Scientist: The target is a bacterial DUF1330 domain-containing protein.

Target sequence: MPAYLIVTATIADREAFLAGYAARAASLVEKFGGKYLMRTPGAVLLEGDFGDGGSVVISEWPSREAALNFWNSPEYGEARALRQGVAHCQVLLIEAPAIGG

Starting binder sequence: SAELEKEVSDEAFEEFIEEAKRLGFSEAELNQYAYPYRAYGYNTIRDLKRLLKVFEKKGFKAGAELAELLIEVVRAQ

Backbone model:
């Protein structure tokens, strides 16, 4: 069953986020078998406190285990540290039937 | 200047991706240094020039080349 990482990112320092965290994270997503479905700005919050005007990232993974192997990897841990103080992120992992077709 | 405020249209971004592929940039390089521009708020030539300077300073050659390419595609609109 596919898994999805769903991310909101409120970015305080775009250049540091992109040149540090995001570039490295993109390489690791590919290495660990993930595939980006969307990376888009301008989320509109209609209710609640999950993202507001920030960027949304959705990646598809062949399984929950594959997504967690990426998330728990030493390499991703190093990349994640690069976004400390640079962005505020909220991250969900779900399992669901394929949504992209 | 008016040039610095020129926006990256969807058409310019699509042309940029096609040109980057034609120039031989790998999908890995595109995932690192091309597709993220739209997601992270690089909407104008001003934004892209700021990013170009950061990539040059850090020695990210593919990132700098791709930022320059997108600037040129936007200028040509």
């Amino acid at each position: 069953m596919p898994a999805y990482l769903i991310v909101t990112a409120t970015i305080a320092d775009r250049e540091a986020f992109l040149a540090g965290y995001a570039a490295r994270a993109a390489s690791l997503v590919e290495k660990f078998g993930g595939k980006y479905l969307m990376r888009t700005p301008g989320a509109v919050l209609l209710e609640g406190d999950f993202g507001d005007g920030g960027s949304v990232v959705i990646s598809e993974w062949p399984s929950r285990e594959a997504a967690l192997n990426f998330w728990n990897s030493p390499e991703y841990g190093e990349a994640r540290a690069l976004r400390q103080g640079v962005a505020h992120c909220q991250v969900l992992l779900i399992e669901a039937p394929a949504i992209g077709g | 200047s008016a040039e610095l405020e020129k926006e990256v249209s969807d058409e310019a971004f699509e042309e940029f991706i096609e040109e980057a592929k034609r120039l031989g940039f790998s999908e890995a390089e595109l995932n690192q240094y091309a597709y993220p521009y739209r997601a992270y708020g690089y909407n104008t030539i001003r934004d892209l020039k700021r990013l170009l300077k950061v990539f040059e300073k850090k020695g990210f050659k593919a990132g700098a080349e791709l930022a320059e390419l997108l600037i040129e595609v936007v200028r040509a609109q």

All structures and binding outcomes here are computed predictions, with no experiment behind them.

The first round mutates binder phenylalanine 55 to lysine. Is predicted binding up, down or flat?

Colleague: Down. Phe55, on the binder's third helix, rests against target Leu18 and Ala19, and with lysine the binder cannot be placed reliably. A charge probably suits that nonpolar patch poorly. The starting design remains the incumbent, the best so far, on which each round builds.

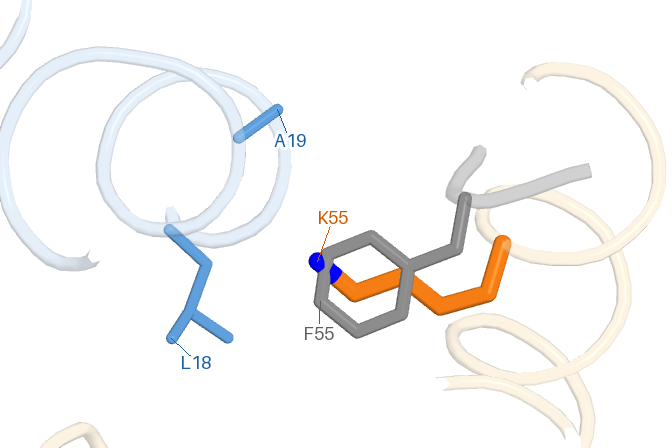
Phenylalanine 55 to lysine, with the old side chain in gray, the new in orange, and target Leu18 and Ala19 in blue. Each close-up shows one of several predicted models, with close polar atoms joined by dashes; the text goes by what most predictions agree on, which may be fewer bonds.

Scientist: Does asparagine 31 to phenylalanine weaken or strengthen the association?

Colleague: It is predicted to weaken it. Asn31, on the binder's second helix, hydrogen bonds to target Arg39 through both backbone and side chain. The variant has no dependable bound structure, but a phenyl ring cannot replace the amide's hydrogen bond, which may explain the loss.

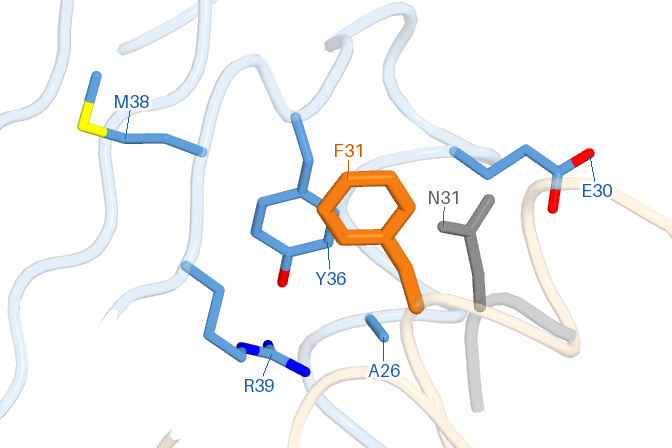
Asparagine 31 to phenylalanine, with target Glu30, Tyr36 and Arg39.

Scientist: Evaluate the effect of tyrosine 42 to phenylalanine.

Colleague: Predicted affinity increases greatly, making this the incumbent. In the binder's loop, Tyr42 lies against target Arg14, Glu15 and Leu18, hydrogen bonding to the backbone of the first two and to the Glu15 side chain. Phenylalanine keeps the packing without those bonds. Perhaps the hydroxyl costs more to pull out of water than its bonds repay.

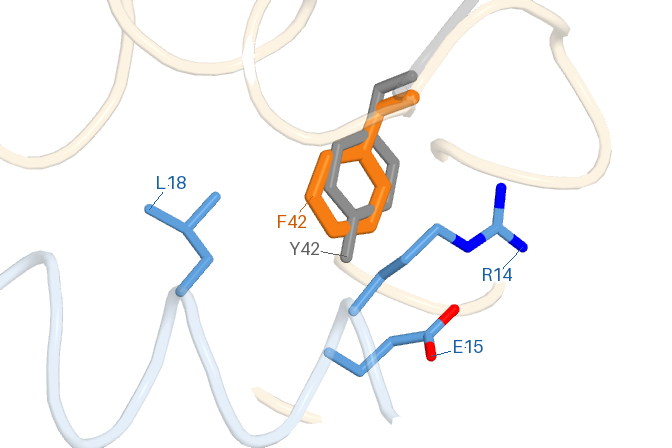
Tyrosine 42 to phenylalanine, with target Arg14, Glu15 and Leu18.

Scientist: What does valine 54 to phenylalanine do to affinity?

Colleague: It reduces it sharply in the prediction. Val54, on the third helix, touches target Glu15. The ring reaches target Ala19 as well, but binder Lys58 loses its contact there. It may be crowding its neighbours.

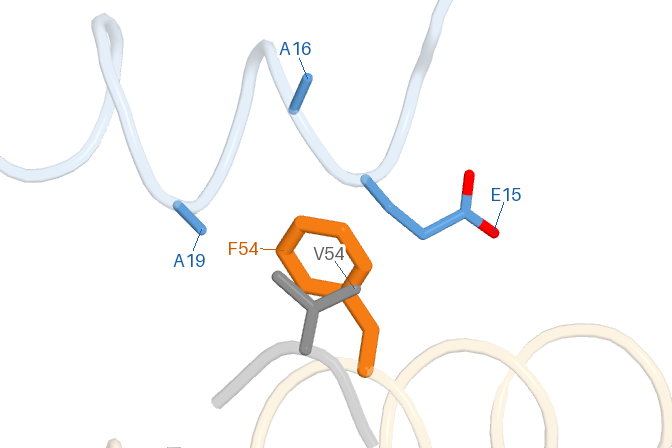
Valine 54 to phenylalanine, with target Glu15, Ala16 and Ala19.

Scientist: Up, down or flat after glutamine 32 to leucine?

Colleague: Modelled binding goes down. Gln32, on the second helix, touches target Ala23 and hydrogen bonds to its backbone. Leucine spreads over target Ala23, Ala26 and Ser27 but cannot make that bond, and binder Tyr33 comes away from Ala23. The wider contact apparently fails to compensate.

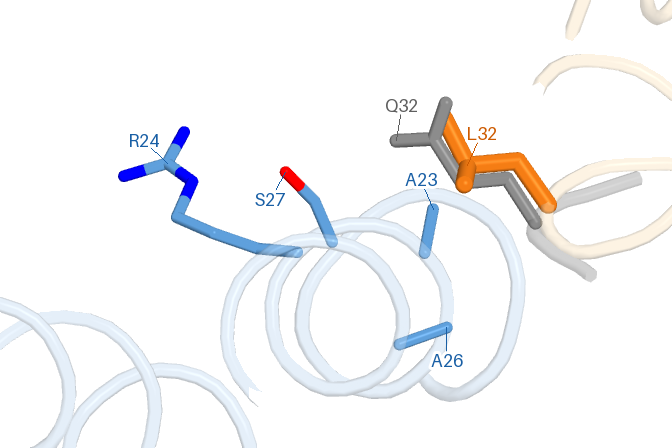
Glutamine 32 to leucine, with target Ala23, Ala26 and Ser27.

Scientist: This round pairs proline 36 to isoleucine with phenylalanine 42 to tryptophan. Is the association weaker or stronger?

Colleague: Much weaker, by prediction. In the incumbent, Pro36 on the second helix and Phe42 both meet target Leu18. The variant gives no trustworthy placement, so its contacts cannot be read, and this round alone cannot divide the blame.

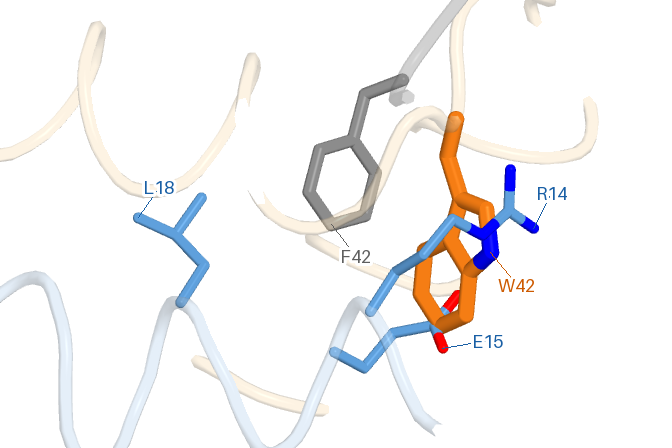
Phenylalanine 42 to tryptophan, with the variant overlaid on the earlier design's pose beside target Arg14, Glu15 and Leu18.

Scientist: Assess alanine 28 to serine together with tyrosine 37 to methionine.

Colleague: Computed affinity increases greatly, and both second-helix mutations join the incumbent. Ala28 only grazes target Glu30, whereas serine's hydroxyl hydrogen bonds to it. Tyr37 rests on target Leu18, which methionine hardly reaches. Binder Tyr40 gains a backbone hydrogen bond to target Arg14 while leaving Leu18. The binder also loses Gln32's bond to target Ala23 and Ala39's contact with target Thr40. The serine bond or extra room near Leu18 could be helping, but neither mutation is tested alone.

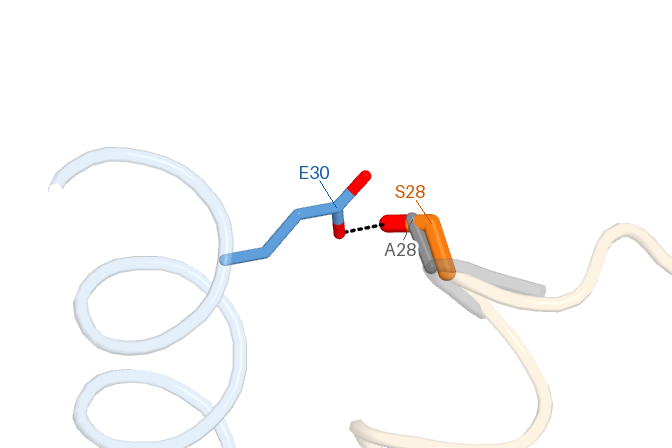
Alanine 28 to serine, with target Glu30.

Scientist: What do glycine 41 to methionine and lysine 58 to aspartate do to affinity?

Colleague: Together they are predicted to reduce it. Met41, in the loop, keeps glycine's backbone bond to target Arg14 and adds contact with target Pro41 and Gly54. Asp58, on the third helix, scarcely reaches target Ala19, where lysine's longer chain rests. Binder Asp47 gains a salt bridge to Arg14, but Tyr40 loses its bond there and Gln32 leaves target Ala23. Either mutation could be responsible.

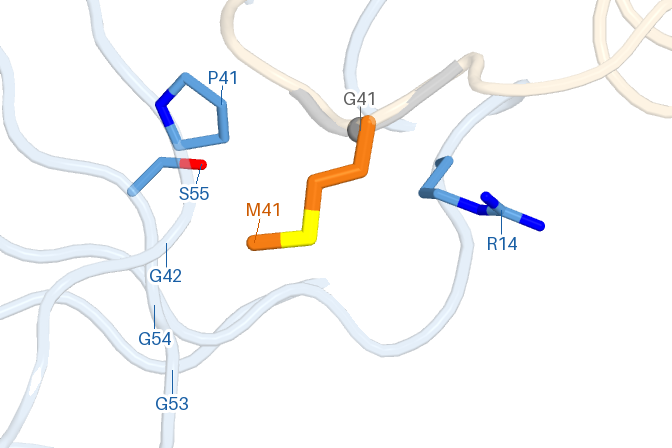
Glycine 41 to methionine, with target Arg14, Pro41 and Gly54.

Scientist: And glycine 41 to alanine alone: up, down or flat?

Colleague: Essentially flat in the prediction, so the incumbent keeps glycine. The backbone bond to target Arg14 survives, as it needs no particular side chain. Again binder Asp47 gains a salt bridge to Arg14 while Tyr40 loses its bond, possibly an even trade.

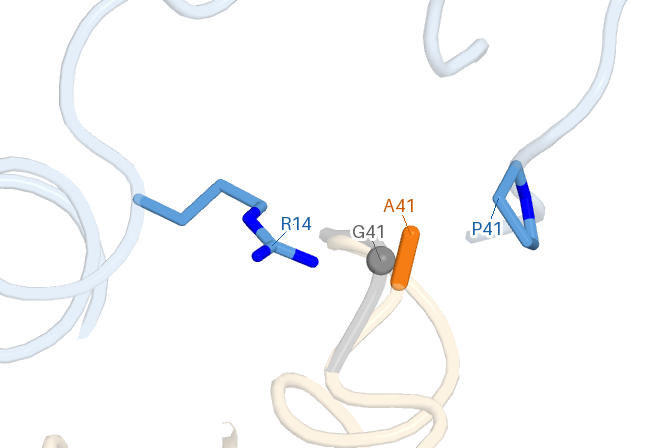
Glycine 41 to alanine, with target Arg14 and Pro41.

Scientist: Does proline 36 to glutamate weaken or strengthen the association?

Colleague: It weakens the modelled association. Glutamate retains proline's contact with target Leu18, reaches target Ala22 and forms a salt bridge with target Arg39, while binder Gln32 slips off target Ala23. Placing a carboxylate beside nonpolar residues may cost more than the bridge returns.

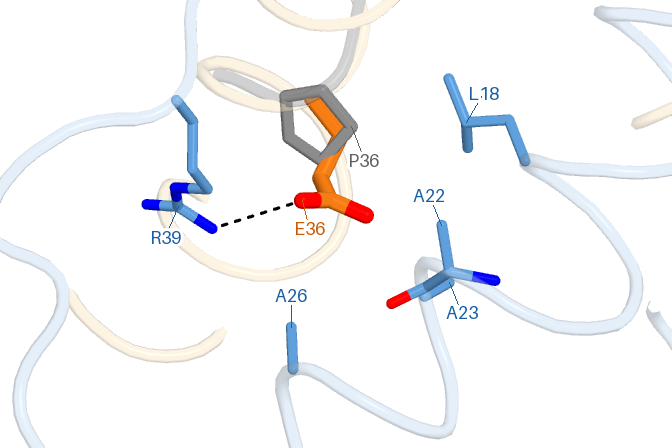
Proline 36 to glutamate, with target Leu18, Ala22 and Arg39.

Scientist: Evaluate phenylalanine 42 to tryptophan by itself.

Colleague: Predicted affinity decreases steeply. Tryptophan still covers target Arg14, Glu15 and Leu18, but binder Phe55 loses target Ala19, and Tyr40 loses its bond to Arg14, although binder Asp47 gains the salt bridge. The larger ring seems to disturb the surrounding fit. Like tyrosine, it also brings a polar group that phenylalanine lacks.

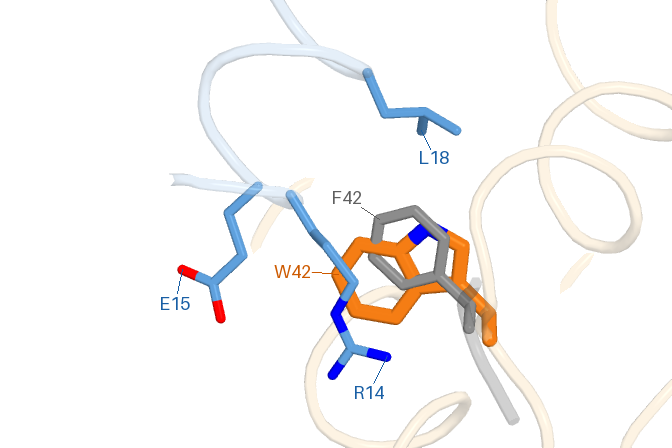
Phenylalanine 42 to tryptophan, with target Arg14, Glu15 and Leu18.

Scientist: What happens to affinity with phenylalanine 42 to aspartate plus leucine 51 to lysine?

Colleague: It is expected to fall a long way. Asp42 trades the ring's packing for a salt bridge with target Arg14. Lys51, on the third helix, touches target Leu18 as leucine does, but binder Pro36 loses Leu18 and Phe55 loses target Ala19. The new charges probably disrupt this hydrophobic cluster, though their separate shares are unknown.

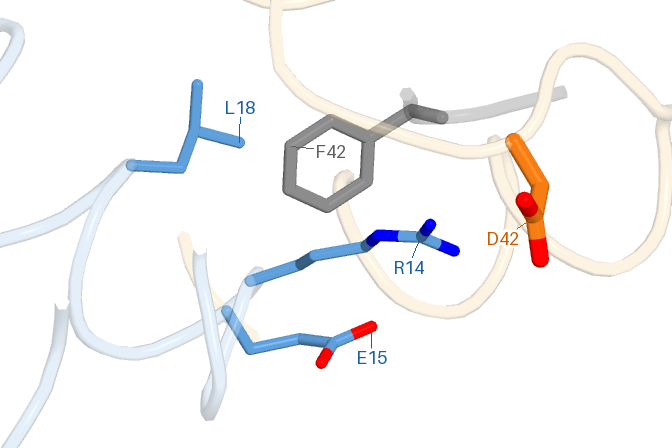
Phenylalanine 42 to aspartate, with target Arg14, Glu15 and Leu18.

Scientist: Is binding up, down or flat after arginine 38 to lysine?

Colleague: Computed binding is about flat, and Arg38 stays. Either side chain at this second-helix position merely brushes target Pro41, and both are positive, so little changes at the interface.

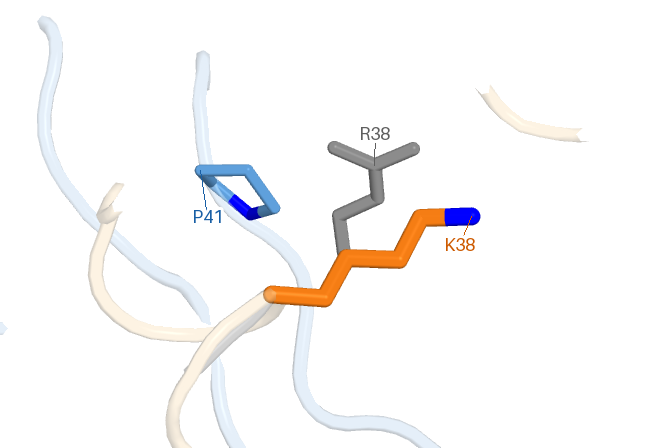
Arginine 38 to lysine, with target Pro41.

Scientist: Does methionine 37 to tryptophan loosen or tighten the association?

Colleague: It loosens it greatly in the prediction. Tryptophan sits against target Leu18, which methionine only skims. Binder Pro36, Ala39 and Tyr40 gain contact with target Arg39, Thr40 and Leu18, respectively. However, binder Gln32 leaves target Ala23 and Ser27, and Tyr33 also leaves Ala23. A bulky ring may lever that part of the second helix away.

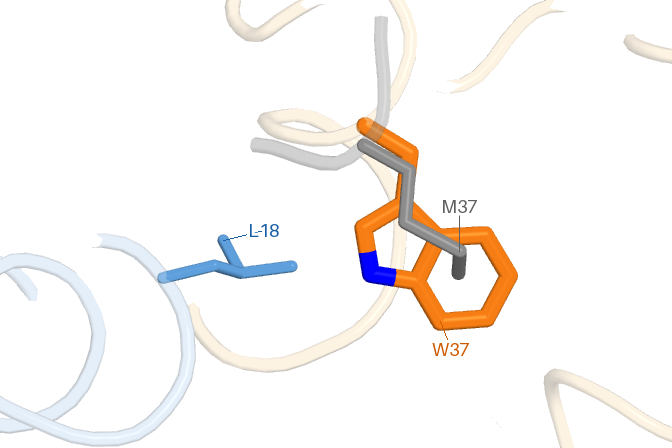
Methionine 37 to tryptophan, with target Leu18.

Scientist: Assess the effect of tyrosine 40 to tryptophan.

Colleague: Modelled affinity decreases by a large margin. Tyr40, at the end of the second helix, nestles among target Ile11, Phe17, Ala22, Ser55 and Val57. Tryptophan adds target Ala9 and Leu18 but loses the backbone bond to target Arg14, which gains a salt bridge with binder Asp47. The contacts alone don't explain so large a drop; the pocket may be too tight.

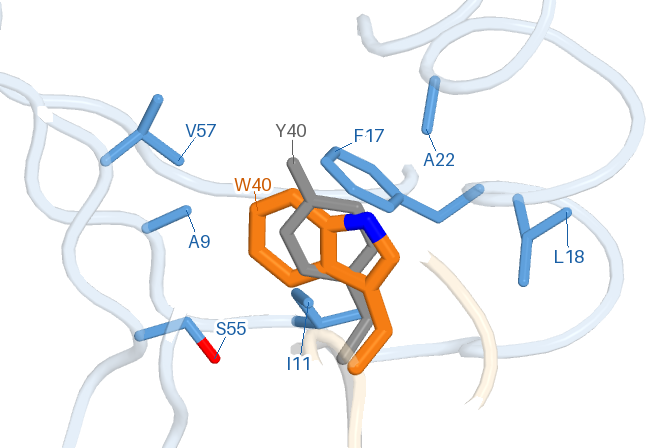
Tyrosine 40 to tryptophan, with target Ala9, Ile11, Phe17, Leu18, Ala22, Ser55 and Val57.

Scientist: What does phenylalanine 60 to glutamine do to affinity?

Colleague: It raises predicted affinity, and this variant becomes the incumbent. Phe60, in a binder loop, leans on target Ala19. Glutamine preserves that contact and adds a hydrogen bond to the Ala19 backbone, a likely source of the gain.

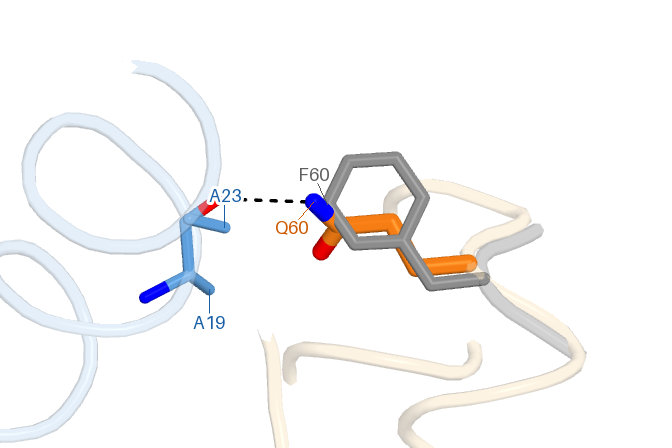
Phenylalanine 60 to glutamine, with target Ala19 and Ala23.

Scientist: Up, down or flat for tyrosine 35 to glycine?

Colleague: Predicted binding is down. Neither residue makes more than glancing contact with target Arg39. Binder Gln32 regains its bond to the target Ala23 backbone but loses target Ser27. Those changes explain little; glycine's flexibility may destabilize the second helix, where it sits.

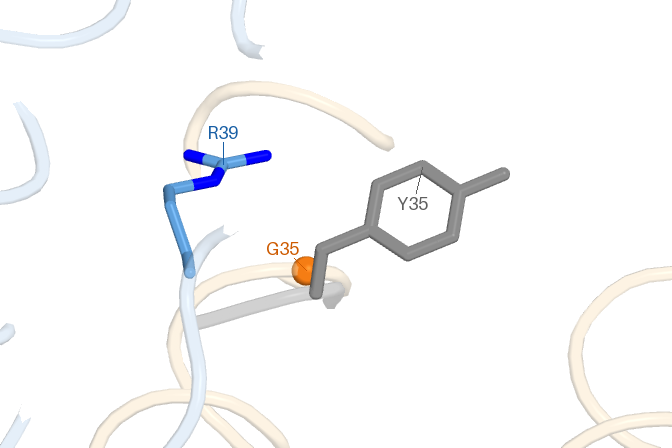
Tyrosine 35 to glycine, with target Arg39.

Scientist: Does valine 54 to lysine weaken or strengthen the association?

Colleague: Neither appreciably, by prediction, so Val54 stays. Lysine keeps the contact with target Glu15 and adds target Ala16, but forms no salt bridge. A flexible chain seems to be accommodated here more easily than a rigid ring.

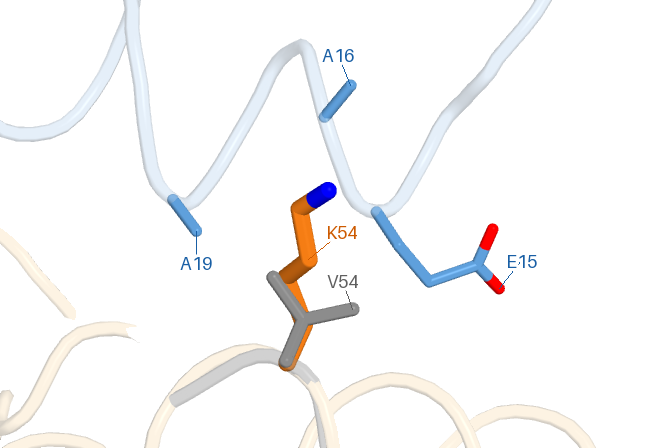
Valine 54 to lysine, with target Glu15, Ala16 and Ala19.

Scientist: Which design ranks best overall?

Colleague: The one carrying alanine 28 to serine, tyrosine 37 to methionine, tyrosine 42 to phenylalanine and phenylalanine 60 to glutamine. Its predicted binding is far better than the start's, and its interface is modelled with confidence.

Its sequence is: SAELEKEVSDEAFEEFIEEAKRLGFSESELNQYAYPMRAYGFNTIRDLKRLLKVFEKKGQKAGAELAELLIEVVRAQ

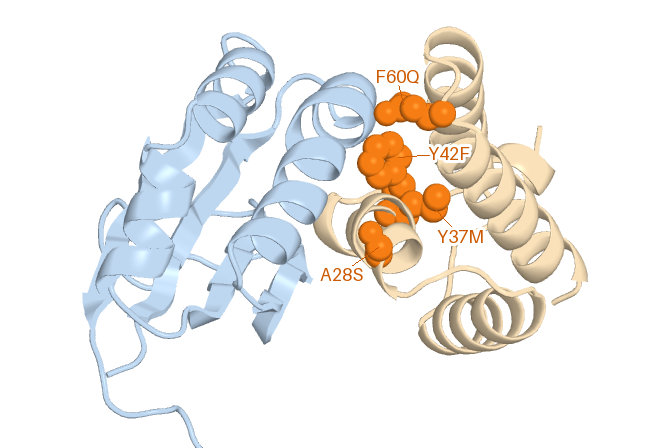
The whole final complex, with the target in pale blue, the binder in pale orange and the side chains that differ from the start as orange spheres.

Scientist: So what does this target want from a binder?

Colleague: The predictions favor closely fitted nonpolar cover for target Leu18 and Ala19, supplied by binder Pro36, Phe42, Leu51 and Phe55. At position 42, phenylalanine does far better than tyrosine or tryptophan. The neighbouring pocket, lined by target Ile11, Phe17 and Val57, strongly prefers tyrosine to tryptophan at binder position 40.

Around that core, they favor neutral polar side chains: Asn31 bonding to target Arg39, Gln60 bonding to the target Ala19 backbone, and Gln32 lying against target Ala23 and Ser27. Ser28, which bonds to target Glu30, and Met37 are supported only as a pair. Lysine at binder position 38 or 54, or alanine at 41, makes little difference.

The predictions argue against tryptophan at 37, 40 or 42, phenylalanine at 31 or 54, glycine at helical position 35, and charges in the cluster around target Leu18, even when they form a salt bridge. Added contact often accompanies weaker predicted binding here, so a mutation is best judged by what its neighbours lose as well as by what it gains.